Designing a minibinder for a NifU N-terminal domain protein

The target is the NIF system FeS cluster assembly NifU N-terminal domain-containing protein from Candidatus Pacearchaeota.

Target sequence: MTHLDLYKEHILDLYKHPHNFGEIENATHKAEAYNSLCGDQIEVSIINEDDKIKDIKFQGYGCAISIAAASMLTDKIKDMPIEKVKRLAKDDVIKMLNIPISPPRLKCALHSLDAIKKALDK

Starting binder: GPEGEAVYSEEVERIIREIVRYARRRGMSRDEIIDYAIETFRNQGYDLLDILDFVDVILERLR

None of these binders has been made or tested, so every structure and binding outcome here is computed rather than measured.

1. How is the binder with L49E + D56S expected to compare with the starting design? It likely binds far more weakly. Both positions lie in the binder's helix 3. L49 rests against target K8 and I99, and its backbone hydrogen-bonds to target R105. Binder D56 touches target C63, close to the like charge of target D40. The variant cannot be placed reliably on the target, so its contacts offer no explanation. The starting design remains the running best.

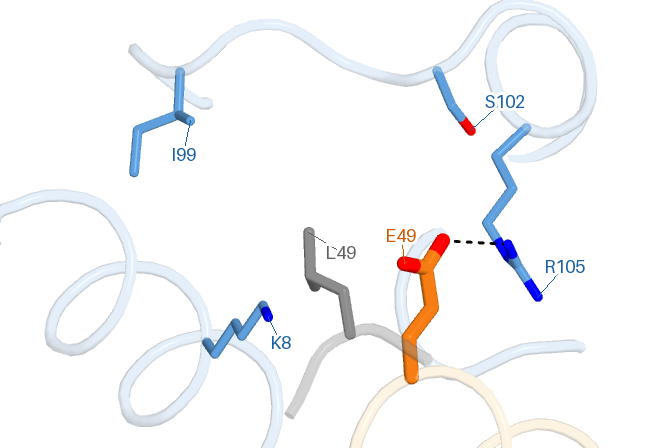
Binder L49E is shown near target K8, I99 and R105, with the old side chain gray, the new one orange and target residues blue. Throughout, dashed lines are the polar contacts of just the one model drawn; a bond that most other predictions lack is treated as absent in the text.

2. Does L49S + L52I damage the interface? Yes, predicted binding suffers greatly. Binder L52, a helical turn from L49, sits against target L12, Y15 and A64. Serine removes most of the nonpolar surface at 49, while isoleucine moves the branch at 52 closer to the backbone. Either could disturb the fit, but no dependable complex emerges to show how. The pair is dropped.

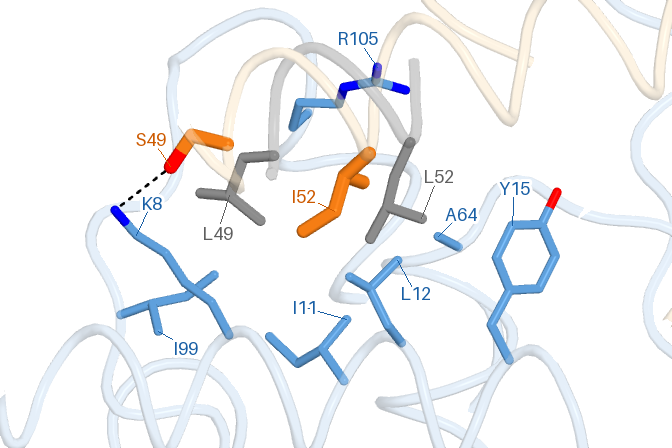
Binder L49S + L52I is shown with target K8, I11, L12, Y15, A64, I99 and R105.

3. Could L52E + D56L weaken the interaction? Yes, it likely weakens it severely, and the running best stands. Leucine removes the binder's charge near target D40, but glutamate brings a charge to the largely nonpolar patch of target L12, Y15 and A64. Burying an unpaired carboxylate is usually costly. That is a plausible cause, though the variant's pose is uncertain and the replacements come together.

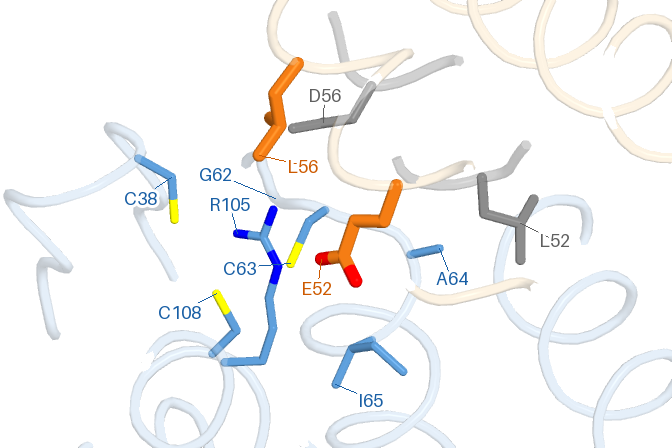
Binder L52E + D56L appears with target C38, C63, A64, I65 and R105.

4. Would swapping in D47E + R63L be an upgrade? No, it is predicted to be a large downgrade. Both are binder loop positions: D47 forms a salt bridge with target K8, and R63 lies against target Y61. Glutamate keeps the charge but changes its reach, while leucine gives up arginine's length and charge. With no trustworthy pose, the cause stays open, and neither is kept.

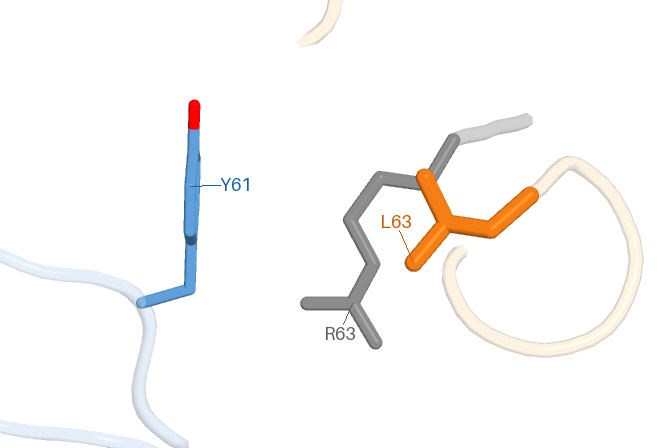
Binder R63L is shown beside target Y61.

5. What is the expected outcome of L52I + D56S + E60R relative to the running best? Binding is likely much impaired. Along binder helix 3, L52 meets target L12, Y15 and A64, D56 meets target C63, and E60 only grazes target C38. The replacements reshape a nonpolar contact and make this face less negative. No clear binding mode is found to explain the loss, and the set is discarded.

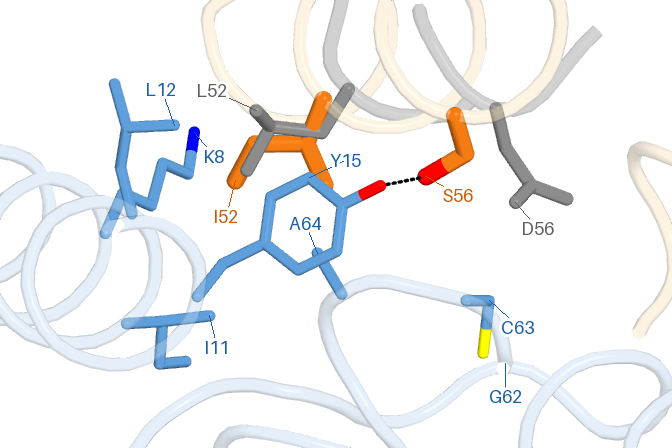
Binder L52I + D56S is drawn with target K8, I11, L12, Y15, C63 and A64.

6. Would L49R + D56I + R63Y harm the interface? Yes, binding likely suffers badly, so the running best is unchanged. The original binder residues contact target K8, I99 and R105 from position 49, C63 from 56, and Y61 from 63. An arginine at 49 might be repelled by the positive target K8 and R105, although the variant has no reliable pose and the other replacements may contribute.

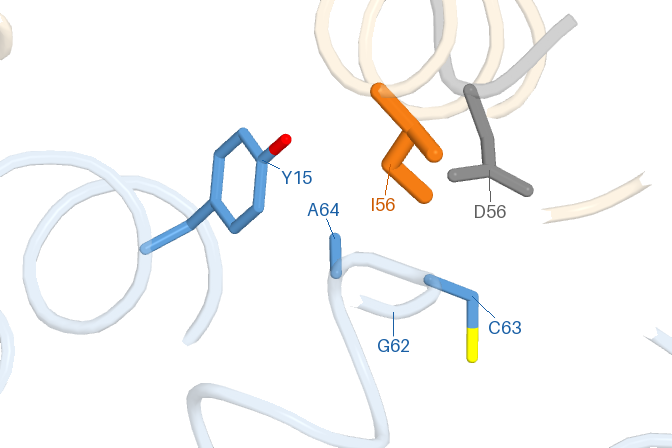
Binder D56I is shown near target Y15, G62, C63 and A64.

7. Could Y8F + D31V + L52V loosen the binder's hold? Yes, it likely loosens it a great deal. Binder Y8, in a loop, has no lasting target contact, and D31, in helix 2, only brushes target K16 and H17. Binder L52 is the most engaged, so the shorter valine may leave a gap against target L12, Y15 and A64. The modelled complex is too uncertain to confirm this, and the variant is set aside.

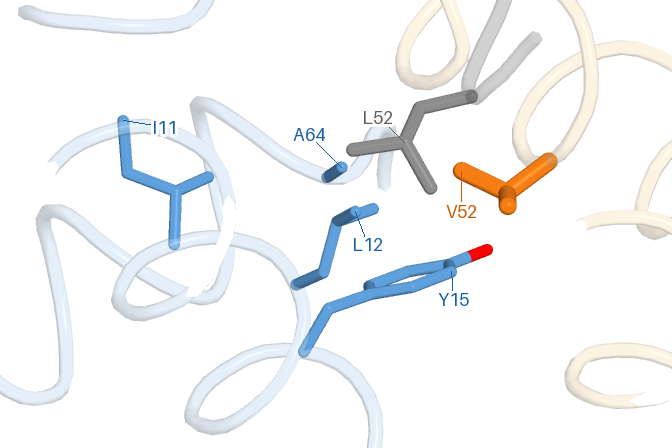
Binder L52V appears with target I11, L12, Y15 and A64.

8. Suppose G1N + E60R is swapped in: is that an upgrade? Yes, it is a predicted upgrade. In binder helix 3, E60 hardly reaches target C38, whereas R60 forms a salt bridge with D40 on a target strand. At the binder's N-terminus, N1 gains a faint touch on target C38 where glycine had no steady contact. Matching the target's negative charge seems the likelier source of the gain, though neither replacement is isolated. Both enter the running best.

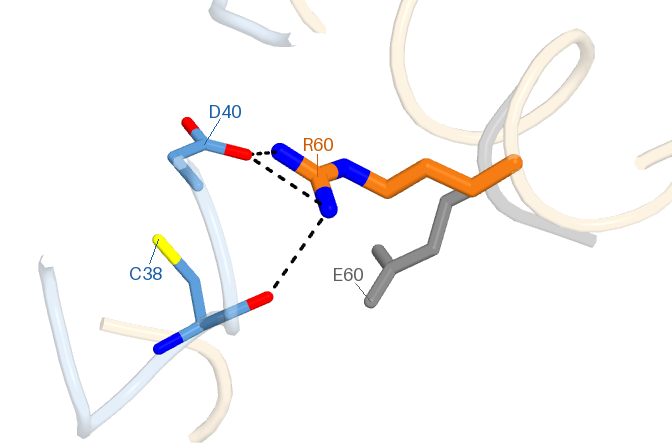
Binder E60R is shown with target C38 and D40.

9. How should R42Y + D53E fare against the running best? Binding is likely far poorer. Binder R42, in helix 2, pairs with target E9, and binder D53, in helix 3, pairs with target R105. Tyrosine cannot make the first salt bridge, and the longer glutamate may misalign the second. These are inferences, since the variant finds no convincing pose. Neither replacement is carried forward.

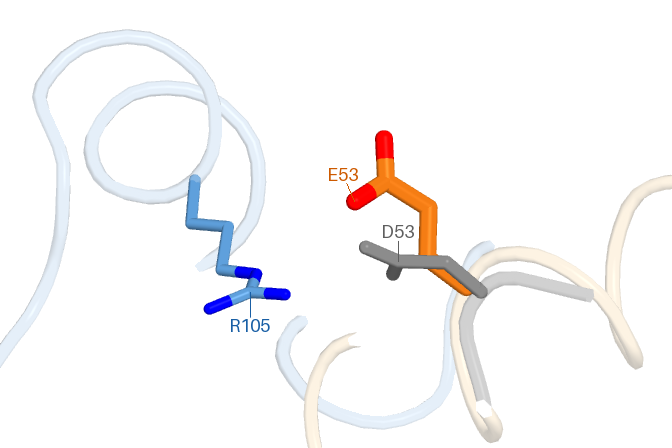
Binder D53E is drawn beside target R105.

10. Does R30K + R60M damage the interface? Yes, binding likely suffers. Binder R30, in helix 2, hydrogen-bonds to the backbone of target Y15, while the shorter lysine holds no steady contact. Binder M60 lies against target C38 but gives up the salt bridge to target D40. The new packing apparently does not repay the lost polar contacts, and the running best keeps both arginines.

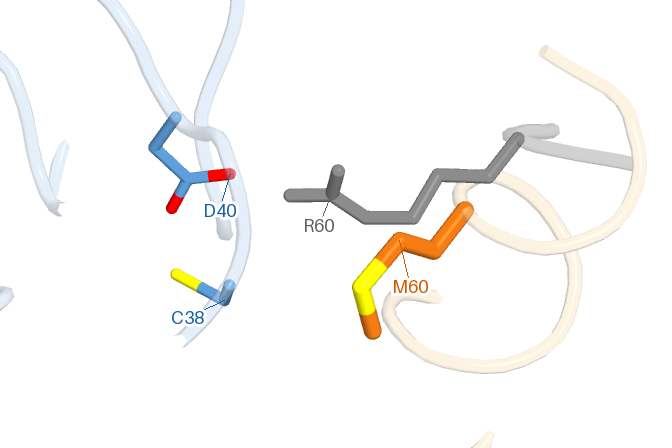
Binder R60M appears with target C38 and D40.

11. Could E13K + L52V weaken the interaction? Yes, it likely weakens it sharply, and the pair is dropped. Binder E13, in helix 1, makes no consistent target contact, and the variant cannot be positioned with confidence. This step shares L52V with step 7, which strengthens the suspicion that valine is too small for the patch around target L12. An indirect effect of the charge reversal remains possible.

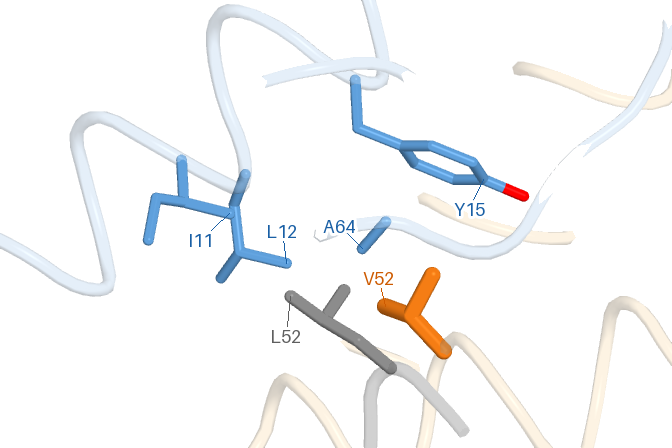
Binder L52V is shown against target I11, L12, Y15 and A64.

12. Would E5D + R42L + R60K be an upgrade? No, a large downgrade is expected. Binder loop position 5 has no steady target contact with either acid. Binder K60 keeps the salt bridge to target D40 and adds a hydrogen bond to the backbone of target C38. Binder L42, however, loses the salt bridge to target E9, and binder L48 also comes away from E9. The loss of R42 is therefore the likeliest cause. The running best stands.

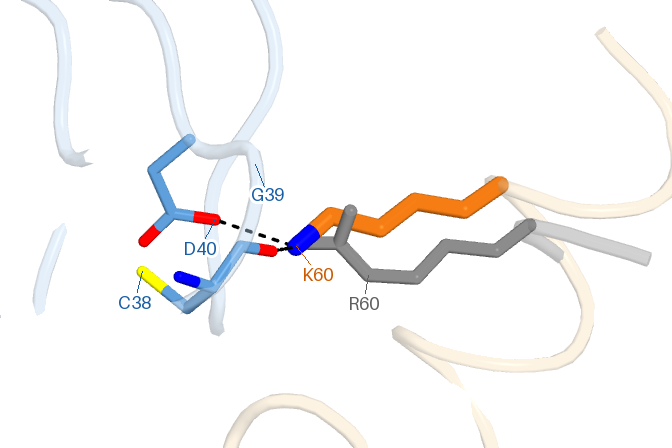
Binder R60K is drawn with target C38, G39 and D40.

13. What binding is expected from E5V + L48R + D56Y relative to the running best? It is likely much weaker. Binder E5 has no regular partner on the target, but L48, in helix 3, nestles against target K8, E9 and L12. Arginine there brings a positive charge near target K8, while tyrosine at 56 may crowd target C63. No reliable pose is available to test either idea, and the set is not kept.

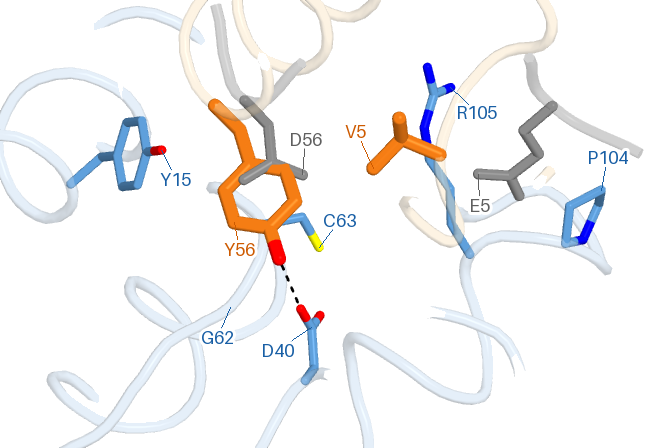
Binder E5V + D56Y is shown with target Y15, D40, C63, P104 and R105.

14. Does I34S + R60N hurt the interface? Yes, binding likely suffers. In binder helix 2, I34 leans on target K16, whereas the small serine touches target Y15. Binder N60 loses the salt bridge to target D40, and binder R30 loses its hydrogen bond to target Y15. There are gains too: binder L49 packs against target R105, and binder D56 leaves target D40 and hydrogen-bonds to the backbone of target A64. These seem not to offset the losses, and the pair is discarded.

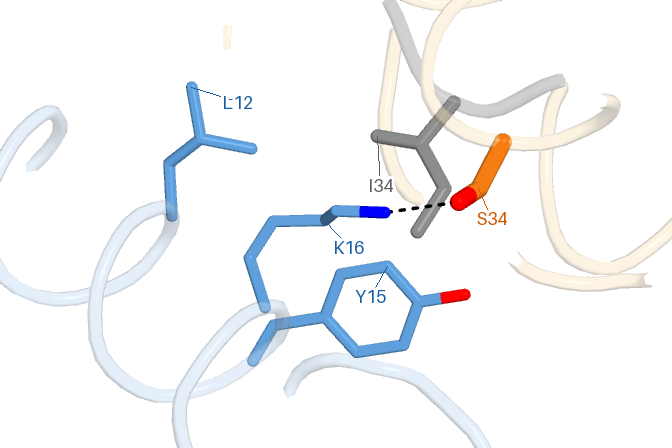
Binder I34S appears with target L12, Y15 and K16.

15. Could D31V + D56S weaken the interaction? That is unlikely, as it is predicted to strengthen it. Binder S56 keeps the contact with target C63 without holding a negative charge near target D40. Binder V31 only skims target K16, much as the aspartate skimmed K16 and H17. Relief of repulsion is a reasonable explanation, although both replacements appeared in earlier losing combinations, so their value may depend on the surrounding sequence. Both join the running best.

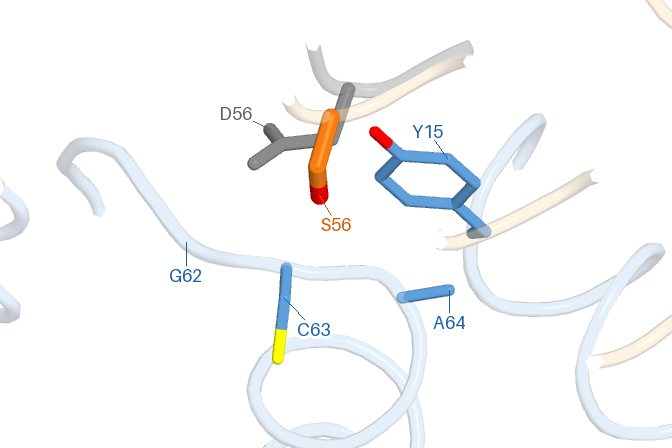
Binder D56S is shown near target Y15, G62, C63 and A64.

16. Suppose L49E + L52I + L59M goes into binder helix 3: is that an upgrade? Yes, binding is predicted to improve. Binder E49 gives up leucine's contact with target I99 but forms salt bridges with target K8 and R105. Binder I52 stays on target L12 and trades Y15 and A64 for K8, I11 and I65. Binder M59 settles against target Y15, which leucine scarcely reached. Elsewhere, binder V31 gains packing against target K16 and H17, binder L48 shifts from target L12 to D5, and binder D50 loses its salt bridge to target R105. L49E and L52I each fared badly alongside D56S in steps 1 and 5, so the improved background, or methionine covering Y15, may be what accommodates them here. All three are kept.

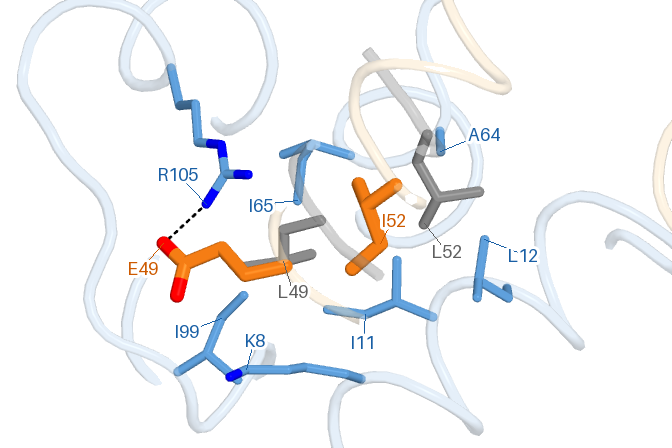
Binder L49E + L52I is drawn with target K8, I11, L12, A64, I65, I99 and R105.

17. How is G4Y + I34L expected to compare with the running best? Binding is likely improved. G4, in the binder's N-terminal loop, has no steady target contact. Tyrosine lays its ring against target C38, D40 and C63, and hydrogen-bonds to D40 and the backbone of C63. Nearby, binder N1 now engages target D40 and C63, and binder P2 meets target P104. Binder position 34 touches target Y15 and K16 with either side chain, while binder V31 loses target K16 and binder I52 loses target I65. The newly engaged loop probably explains the gain, though I34L may contribute. Both are carried forward.

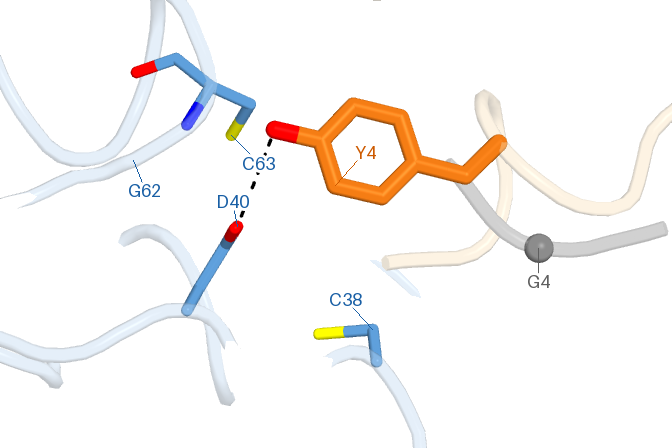
Binder G4Y is shown with target C38, D40, G62 and C63, with the two designs superimposed.

18. Does E3F + Y4F + M59Y damage the interface? Yes, predicted binding suffers heavily. Binder E3, in the N-terminal loop, touches target C63, and binder M59 covers target Y15, so rigid rings at these positions may fit poorly. Phenylalanine at 4 also lacks the hydroxyl that tyrosine can use for hydrogen bonding near target D40 and C63. The variant has no dependable pose, the effects cannot be separated, and the running best stands.

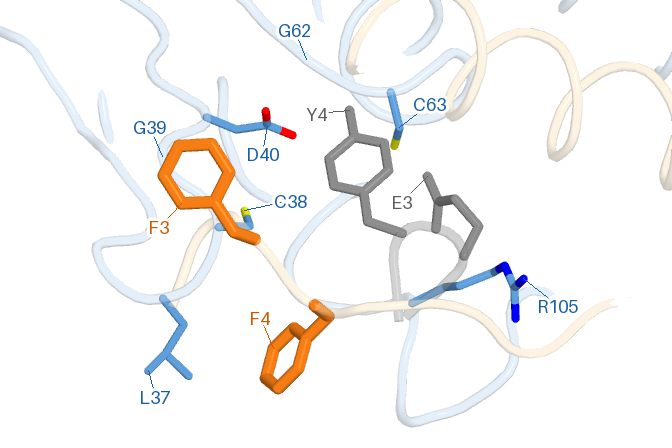
Binder E3F + Y4F is shown with target C38, D40, C63 and R105, with the two designs superimposed.

The best design overall comes from step 17. It carries G1N + G4Y + D31V + I34L + L49E + L52I + D56S + L59M + E60R, has a confidently modelled interface, and is predicted to bind far better than the start.

Final binder: NPEYEAVYSEEVERIIREIVRYARRRGMSRVEILDYAIETFRNQGYDLEDIIDFVSVIMRRLR

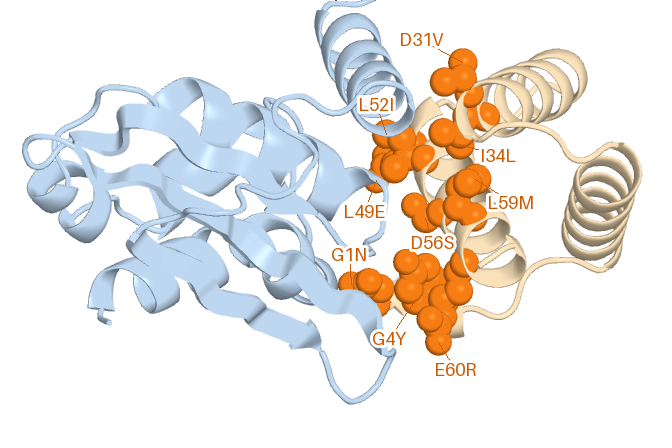
The whole final complex is shown with the target pale blue, the binder pale orange and the side chains that differ from the start as orange spheres.

The predictions favor a binder that covers the target helix from K8 to K16 with medium-sized nonpolar side chains. Binder L34, I38, L48, I52, V55 and M59 do this, with leucine or isoleucine serving at 52 depending on the context. Complementary charges surround that patch: binder D35 pairs with target K16, R42 with target E9, E49 with target K8, and D53 with target R105. Binder R30 adds a hydrogen bond to the backbone of target Y15.

Around target C38, D40 and C63, the predictions favor hydrogen-bond donors and positive charge. The binder supplies asparagine at 1, tyrosine at 4, a small neutral serine at 56, and arginines at 60 and 63. In the final model, binder R63 holds the salt bridge to target D40, while binder R60 bonds to the backbone of target C38.

The predictions disfavor binders with valine or glutamate at 52, arginine at 48 or 49, or bulky side chains at 56, as well as those that keep acids at 56 and 60 or give up the arginine at 30 or 42. Because every replacement comes in a combination, these preferences are inferences, and a side chain that is part of a loss in one background can be part of a predicted gain in another.